# An antibody Fv against a bacterial carboxypeptidase family protein

The starting design was an antibody Fv set against a bacterial carboxypeptidase family protein, possibly a single domain of it, with its loops spanning strands, loops and a helix. All complexes were modelled, and all binding outcomes were predictions drawn from those models.

Target: MKMKLVDSNSKKPLANTRMQLQIKGKNSGFLTLTTDPKGEFTLDDKYKNQQMTASVNGMQSQWTTISENATIQIASRQSVMEKMK

Starting design: VH: EVQLVESGPALVKPTQTLTLTCSFSGFSLSTSDNGVSWIRQPPGKALEWLALIKRSDDEDYITYSSSLKTRLTISKDTSKSQVVLTMTNMDPVDTATYYCARAFSTFPGGPGSFDLWGRGTLVTVSS VL: QPVLTQPPSASGTPGQRVTISCSGSSSNIRYYFVSWYQQVPGTAPKLLIYGNSNRPSGVPDRFSGSKSATSASLAISGLQSEDEADYYCAAGDVRLEDGTVFGGGTKLTVL

Modelled complex:
Amino acid sequence: MKMKLVDSNSKKPLANTRMQLQIKGKNSGFLTLTTDPKGEFTLDDKYKNQQMTASVNGMQSQWTTISENATIQIASRQSVMEKMK
Amino acid sequence: EVQLVESGPALVKPTQTLTLTCSFSGFSLSTSDNGVSWIRQPPGKALEWLALIKRSDDEDYITYSSSLKTRLTISKDTSKSQVVLTMTNMDPVDTATYYCARAFSTFPGGPGSFDLWGRGTLVTVSS
Amino acid sequence: QPVLTQPPSASGTPGQRVTISCSGSSSNIRYYFVSWYQQVPGTAPKLLIYGNSNRPSGVPDRFSGSKSATSASLAISGLQSEDEADYYCAAGDVRLEDGTVFGGGTKLTVL
Repeated sequence: MKMKLVDSNSKKPLANTRMQLQIKGKNSGFLTLTTDPKGEFTLDDKYKNQQMTASVNGMQSQWTTISENATIQIASRQSVMEKMK
Repeated sequence: EVQLVESGPALVKPTQTLTLTCSFSGFSLSTSDNGVSWIRQPPGKALEWLALIKRSDDEDYITYSSSLKTRLTISKDTSKSQVVLTMTNMDPVDTATYYCARAFSTFPGGPGSFDLWGRGTLVTVSS
Repeated sequence: QPVLTQPPSASGTPGQRVTISCSGSSSNIRYYFVSWYQQVPGTAPKLLIYGNSNRPSGVPDRFSGSKSATSASLAISGLQSEDEADYYCAAGDVRLEDGTVFGGGTKLTVL
């Protein structure tokens, strides 16, 4: 399954970004992945319909359902500071 | 065994520069996801975070408290397993116990995660 | 200068459940994991909870942590006399890169 990591404020893809991923459910685990230049990554189909959360630079995303073309939205430190202005 | 030990002067005069050394063992700052942080505690008061030095993706990262950053310098000597904190222009309000602690960032760790602390060293700033 | 707000004190009797709150904001607790520290007077702080709700090895399961929105809570069930200590919450903050903000601390008294 192919999915995408985006900034929750700007909606822009987070390219070449190392993340730690927690997956809950039948096939649980922790993964370390790096997104490609399009901000995309792949997961094994065995995780379909389970829940995942990502951590980038200590910030955590909300839980997201794993499916084809799913998007993880995560705040970046910079985008949160810009929104607070 | 994983340990951190703070060392430095017990007494400093106002305006002097404080230099504290954190000697650690059982882990390395040459590998990712470990760091050393300095935290202080004035007598009877709350913990105050000062600085962090960590290794991530083969690069070193340094962060300082925003209110104290102009007075602080943190550095490491990996060959000696030491981290050094320098704090300039000491004042009586800087009297505190100074701790060094191991910072960890492996999920679900991150900023604010300190799994091992030194015993602390009391620094008194007085004339 | 604590960024996170905790009650200055809390109390309970042996066997009771006590909770300690930690109030933050959208710059810290909303986006960052919360840690809790126990400090027995005259000793260094000890990690009690990390990642909002995880216990390190050796921490009894009567200690639990939770987080909702911009606040966190430490719960201590089956209160014991040795739980008398100061308790601190900690998190990251977007205004600090990899830096830390602490709560002001809560002095827990076991009556």

Numbering runs sequentially along each chain. Binder residues are marked VH or VL, and unmarked residues belong to the target.

VH F107 in CDR-H3 lay over Q20, Q22, F30 and S55. In CDR-L1, VL Y31, Y32 and F33 covered the G58–Q60 loop, while VL S27 touched M84. CDR-L3 met the helix around R77. Each trial altered the parent sequence, the best design up to that point.

## The target's strands and the G58–Q60 loop

In trial 1, VH D57Q with VL Y31F rendered the binder neither more nor less potent in the prediction, and neither was kept. VH Q57 in CDR-H2 rested against R18, which the aspartate had only grazed. VL F31 matched the tyrosine's contacts with M59, A75 and V80 and its backbone hydrogen bond to Q60, suggesting that the hydroxyl added little.

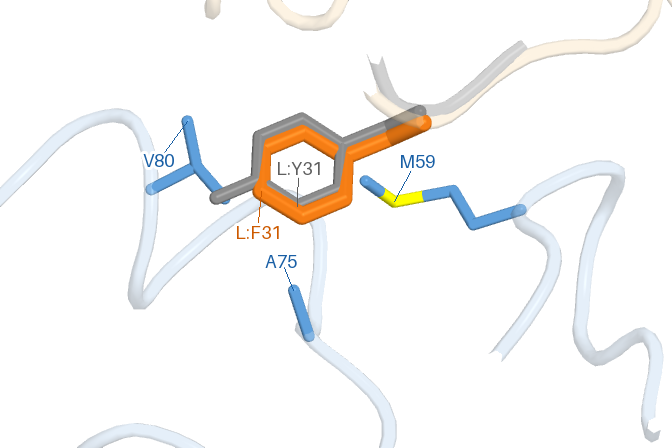
VL Y31F beside M59, A75 and V80, with the old side chain gray, the new one orange and target residues blue. Each close-up shows one of several predicted models, with close polar atoms joined by dashes; some don't hold up in repeat predictions, and the text doesn't count them.

With VH D33R and VH T106G in trial 2, the parent sequence was outperformed as a predicted binder, and both changes were carried forward. VH R33 in CDR-H1 put a positive charge near R18, while VH G106 gave up a faint touch on Q20. Neither explains the gain. Elsewhere, VL N52 gained a hydrogen bond to Q60, VL F33 reached S55, and VH F107 reached L21 but lost its backbone bond to Q20.

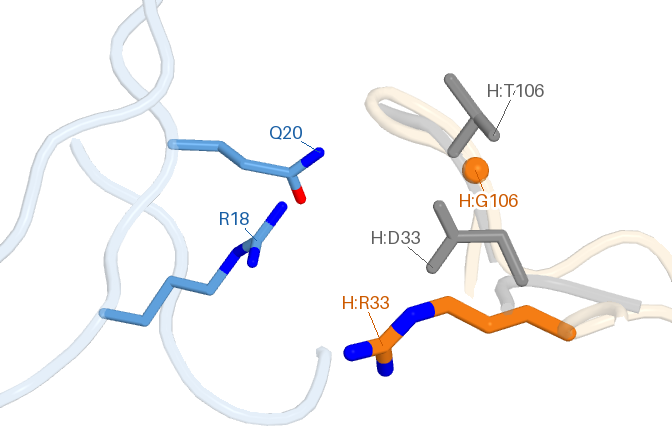
VH D33R and VH T106G with R18 and Q20.

When VL F33W was made in trial 3, predicted binding went up, and the tryptophan joined the parent sequence. It kept the phenylalanine's contacts with S55 and Q60, extended to T53 and hydrogen-bonded to S55. An indole offers a broader face and an NH donor, which probably suited this polar strand. VH G109 and framework residue VL K67 also gained hydrogen bonds, to S55 and Q60 respectively, while VH F107 lost much of its packing.

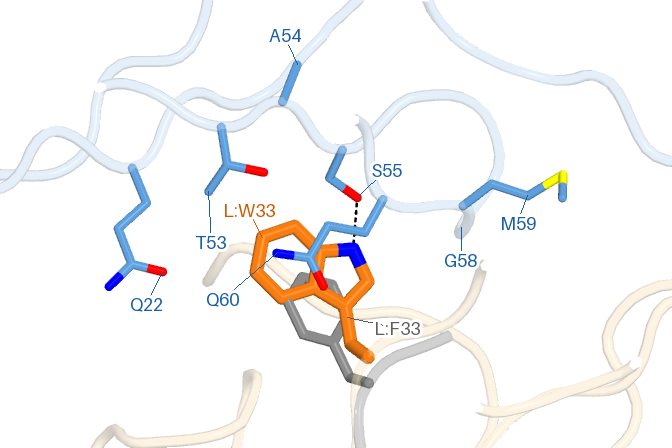
VL F33W among Q22, T53–S55 and G58–Q60.

In trial 4, VH G109N had no appreciable effect on predicted binding and was set aside. The bond to S55 came from the backbone, so it survived, and the new amide found no partner on the target.

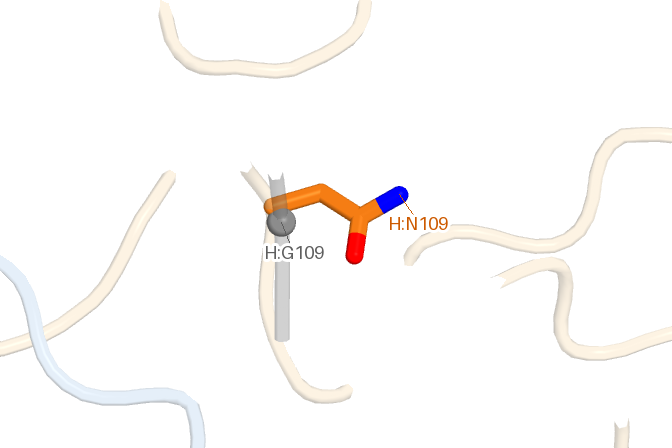
VH G109N, with no target residue close enough to be drawn.

## CDR-L1 and CDR-L2

In trial 5, VL G51E rendered the binder far less potent in the prediction. The CDR-L2 glycine had brushed Q22, whereas the glutamate held no lasting contact, and the pose shifted. VH D57 gained a salt bridge with R18, but VH P108 left F30 and VH G109 lost its bond to S55. The original pose may have had no room for a long, charged side chain here.

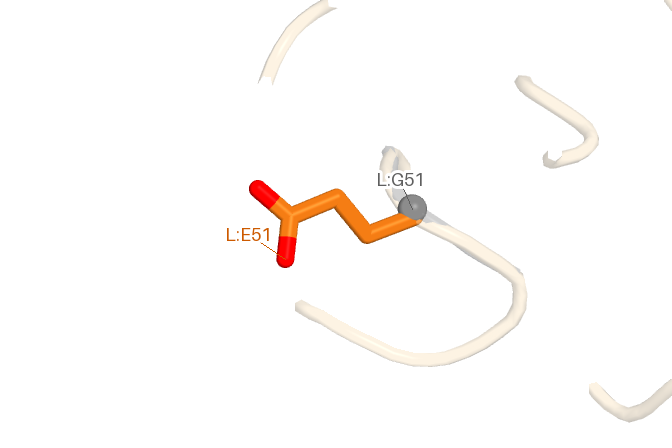
VL G51E, with the old binder laid onto the new pose and no target residue near enough to draw.

With VL Y31F alone in trial 6, the parent sequence was matched as a predicted binder and stayed in place. The ring again lay against M59, A75 and V80, with the backbone bond to Q60 intact. This nonpolar patch appeared indifferent to the hydroxyl.

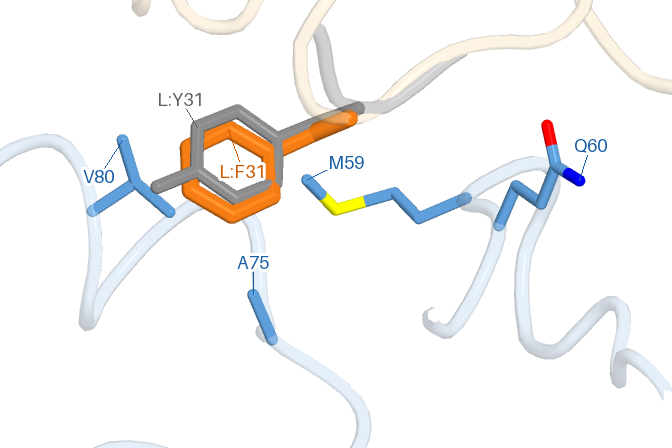
VL Y31F with M59, Q60, A75 and V80.

When VL N52D was made in trial 7, predicted binding went down sharply. The asparagine had hydrogen-bonded to Q60, but the aspartate scarcely reached it. VL W33 switched its hydrogen bond from S55 to Q60, and VH G109 lost its own to S55. Replacing an amide donor with a charged acceptor probably upset this polar network.

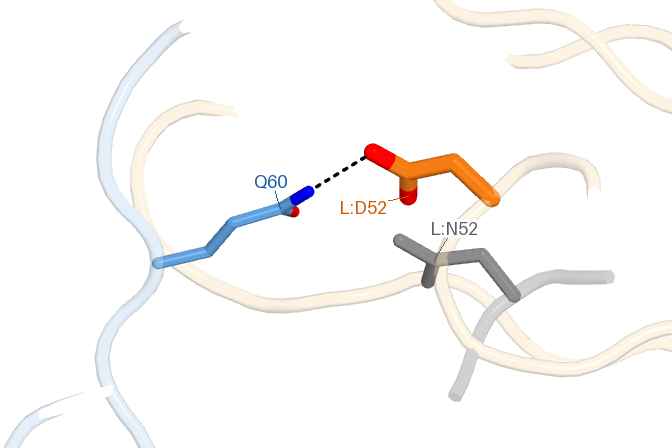
VL N52D beside Q60.

## CDR-H3 and the surface around F30

In trial 8, VH F107E with VH P111G greatly weakened predicted binding. Both residues at VH 107 only skimmed Q20, but the glycine at VH 111 lost the proline's contact with G58. A looser loop or the added charge could have been responsible, and the trial did not separate them.

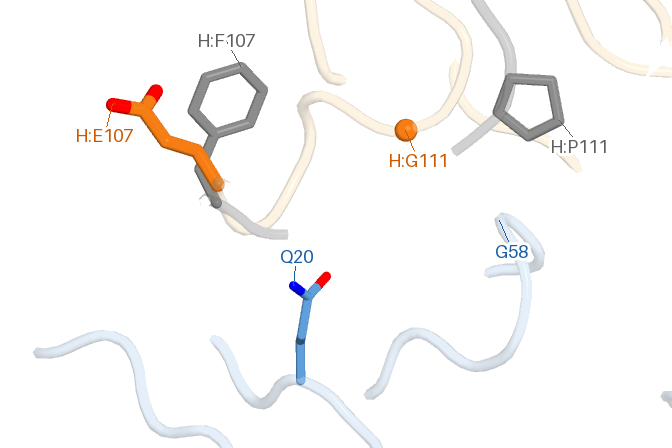
VH F107E and VH P111G with Q20 and G58.

In trial 9, VH F107M with VH G109W rendered the binder about as potent as before in the prediction, and neither was retained. The methionine, like the phenylalanine, just brushed Q20. The tryptophan took over the F30 contact from VH P108, which took over the backbone bond to S55, while VH P111 left G58. Contacts were largely exchanged rather than added.

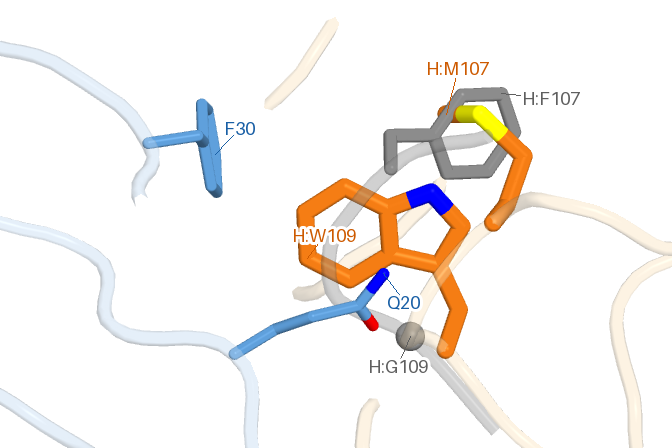
VH F107M and VH G109W with Q20 and F30.

With VH G110P and VL N54Y in trial 10, the parent sequence remained by far the better predicted binder. The glycine had grazed G58, and the asparagine Q22 and F30. Both replacements now lay against F30, and the tyrosine also packed against and hydrogen-bonded to Q22. These gains do not explain the decline. Proline may have distorted CDR-H3, where VH G109 lost its bond to S55, but neither change was tested alone.

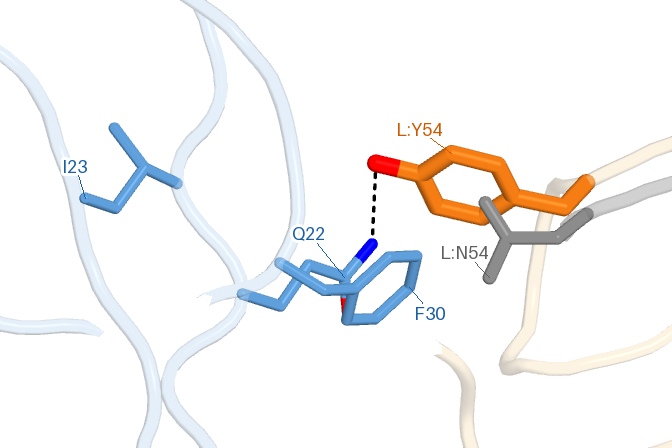
VL N54Y with Q22, I23 and F30.

When VL N54V was made in trial 11, predicted binding stayed about level, and the valine was not kept. The light touches on Q22 and F30 vanished, while VH F107 returned to L21, Q22 and S55. VH G109 again lost its bond to S55, so that loss alone was unlikely to account for the earlier declines.

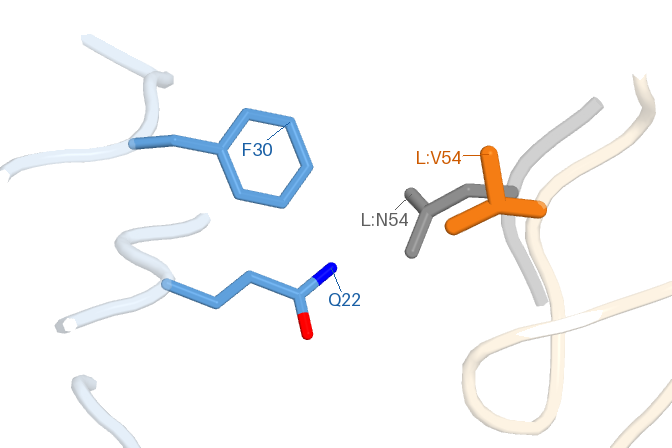
VL N54V with Q22 and F30.

## CDR-L1 and the heavy-chain loops

In trial 12, VH F104S with VL W33F markedly weakened predicted binding. Neither residue at VH 104 held steady contact with the target. VL F33 still met S55 and Q60 but lacked the indole's hydrogen bond and reach to T53. This agreed with trial 3, although VH F104S may also have removed support within CDR-H3.

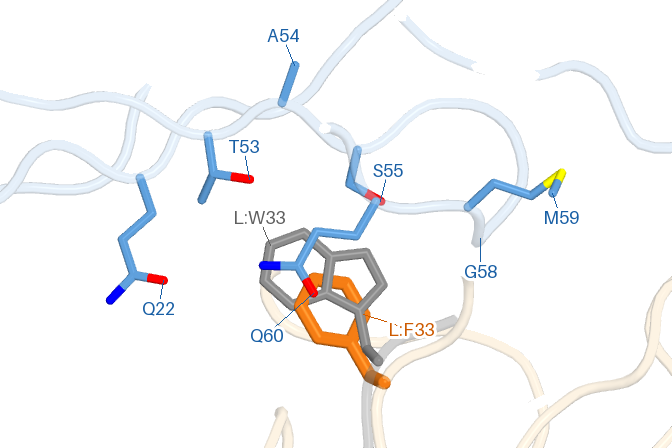
VL W33F among Q22, T53–S55 and G58–Q60.

In trial 13, VH R33V with VL Y31R rendered the binder much less potent in the prediction. The valine lost the arginine's packing against R18, along with the nearness of like charges. VL R31 kept M59, V80 and the backbone bond to Q60 but lost A75. A charged chain plausibly fitted this nonpolar patch less well than a ring, though either change could have contributed.

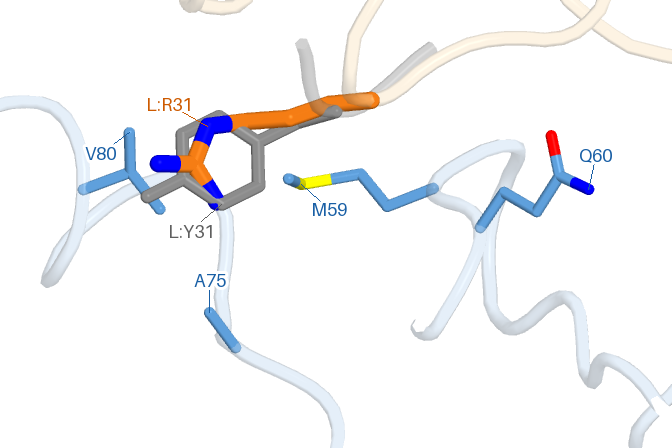
VL Y31R with M59, Q60, A75 and V80.

With VH G109I and VL Y32T in trial 14, the parent sequence was surpassed as a predicted binder, and both changes were adopted. The isoleucine traded the glycine's bond to S55 for packing against Q20, L21, Q22 and F30, and VH G110 formed a backbone bond to Q20. The threonine only skimmed G58 and M59, where the tyrosine had rested. VL W33 left T53 but gained A54 and a hydrogen bond to the M59 backbone. The branched side chain may have filled the strand surface while the smaller threonine let the indole settle, so the credit belongs to the pair.

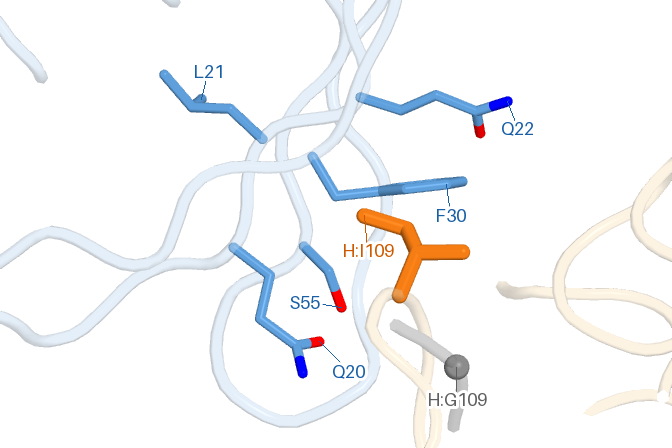
VH G109I with Q20, L21, Q22, F30 and S55, the old binder laid onto the new pose.

When VL S27K and VL S53G were made in trial 15, predicted binding stayed put, and neither was kept. The lysine met M84 as the serine had, and the glycine dropped only a marginal contact with Q22.

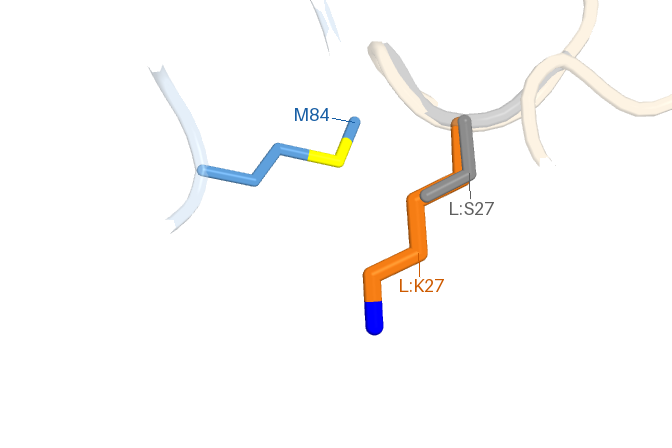
VL S27K beside M84.

## What the target wants

The best design came from trial 14 and carried VH D33R, T106G and G109I with VL Y32T and F33W. It was predicted to bind far better than the start, through a confidently modelled interface.

Final design: VH: EVQLVESGPALVKPTQTLTLTCSFSGFSLSTSRNGVSWIRQPPGKALEWLALIKRSDDEDYITYSSSLKTRLTISKDTSKSQVVLTMTNMDPVDTATYYCARAFSGFPIGPGSFDLWGRGTLVTVSS VL: QPVLTQPPSASGTPGQRVTISCSGSSSNIRYTWVSWYQQVPGTAPKLLIYGNSNRPSGVPDRFSGSKSATSASLAISGLQSEDEADYYCAAGDVRLEDGTVFGGGTKLTVL

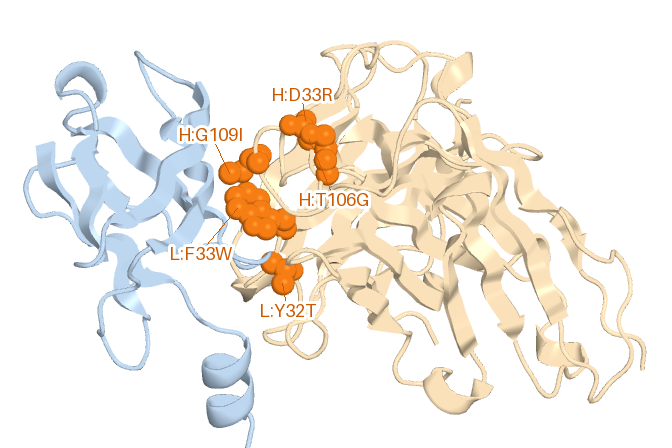
The final complex, with the target pale blue, the binder pale orange and side chains that differ from the start as orange spheres.

The predictions favored an aromatic ring at VL 31 against M59, A75 and V80, tryptophan at VL 33 for packing and hydrogen bonding around S55, and a neutral amide at VL 52 facing Q60. On the Q20–F30 surface they favored a branched hydrophobe at VH 109, paired with a small residue at VL 32. VH P108 and P111 flanked it, meeting F30 and G58, while VL V94 and R95 covered the helix at V80 and M81.

The models argued against acidic residues at VL 51 and 52. Less certainly, because these came in pairs, they disfavored arginine at VL 31 and the CDR-H3 changes VH F104S, F107E, G110P and P111G. Extra contacts alone did not ensure better predicted binding.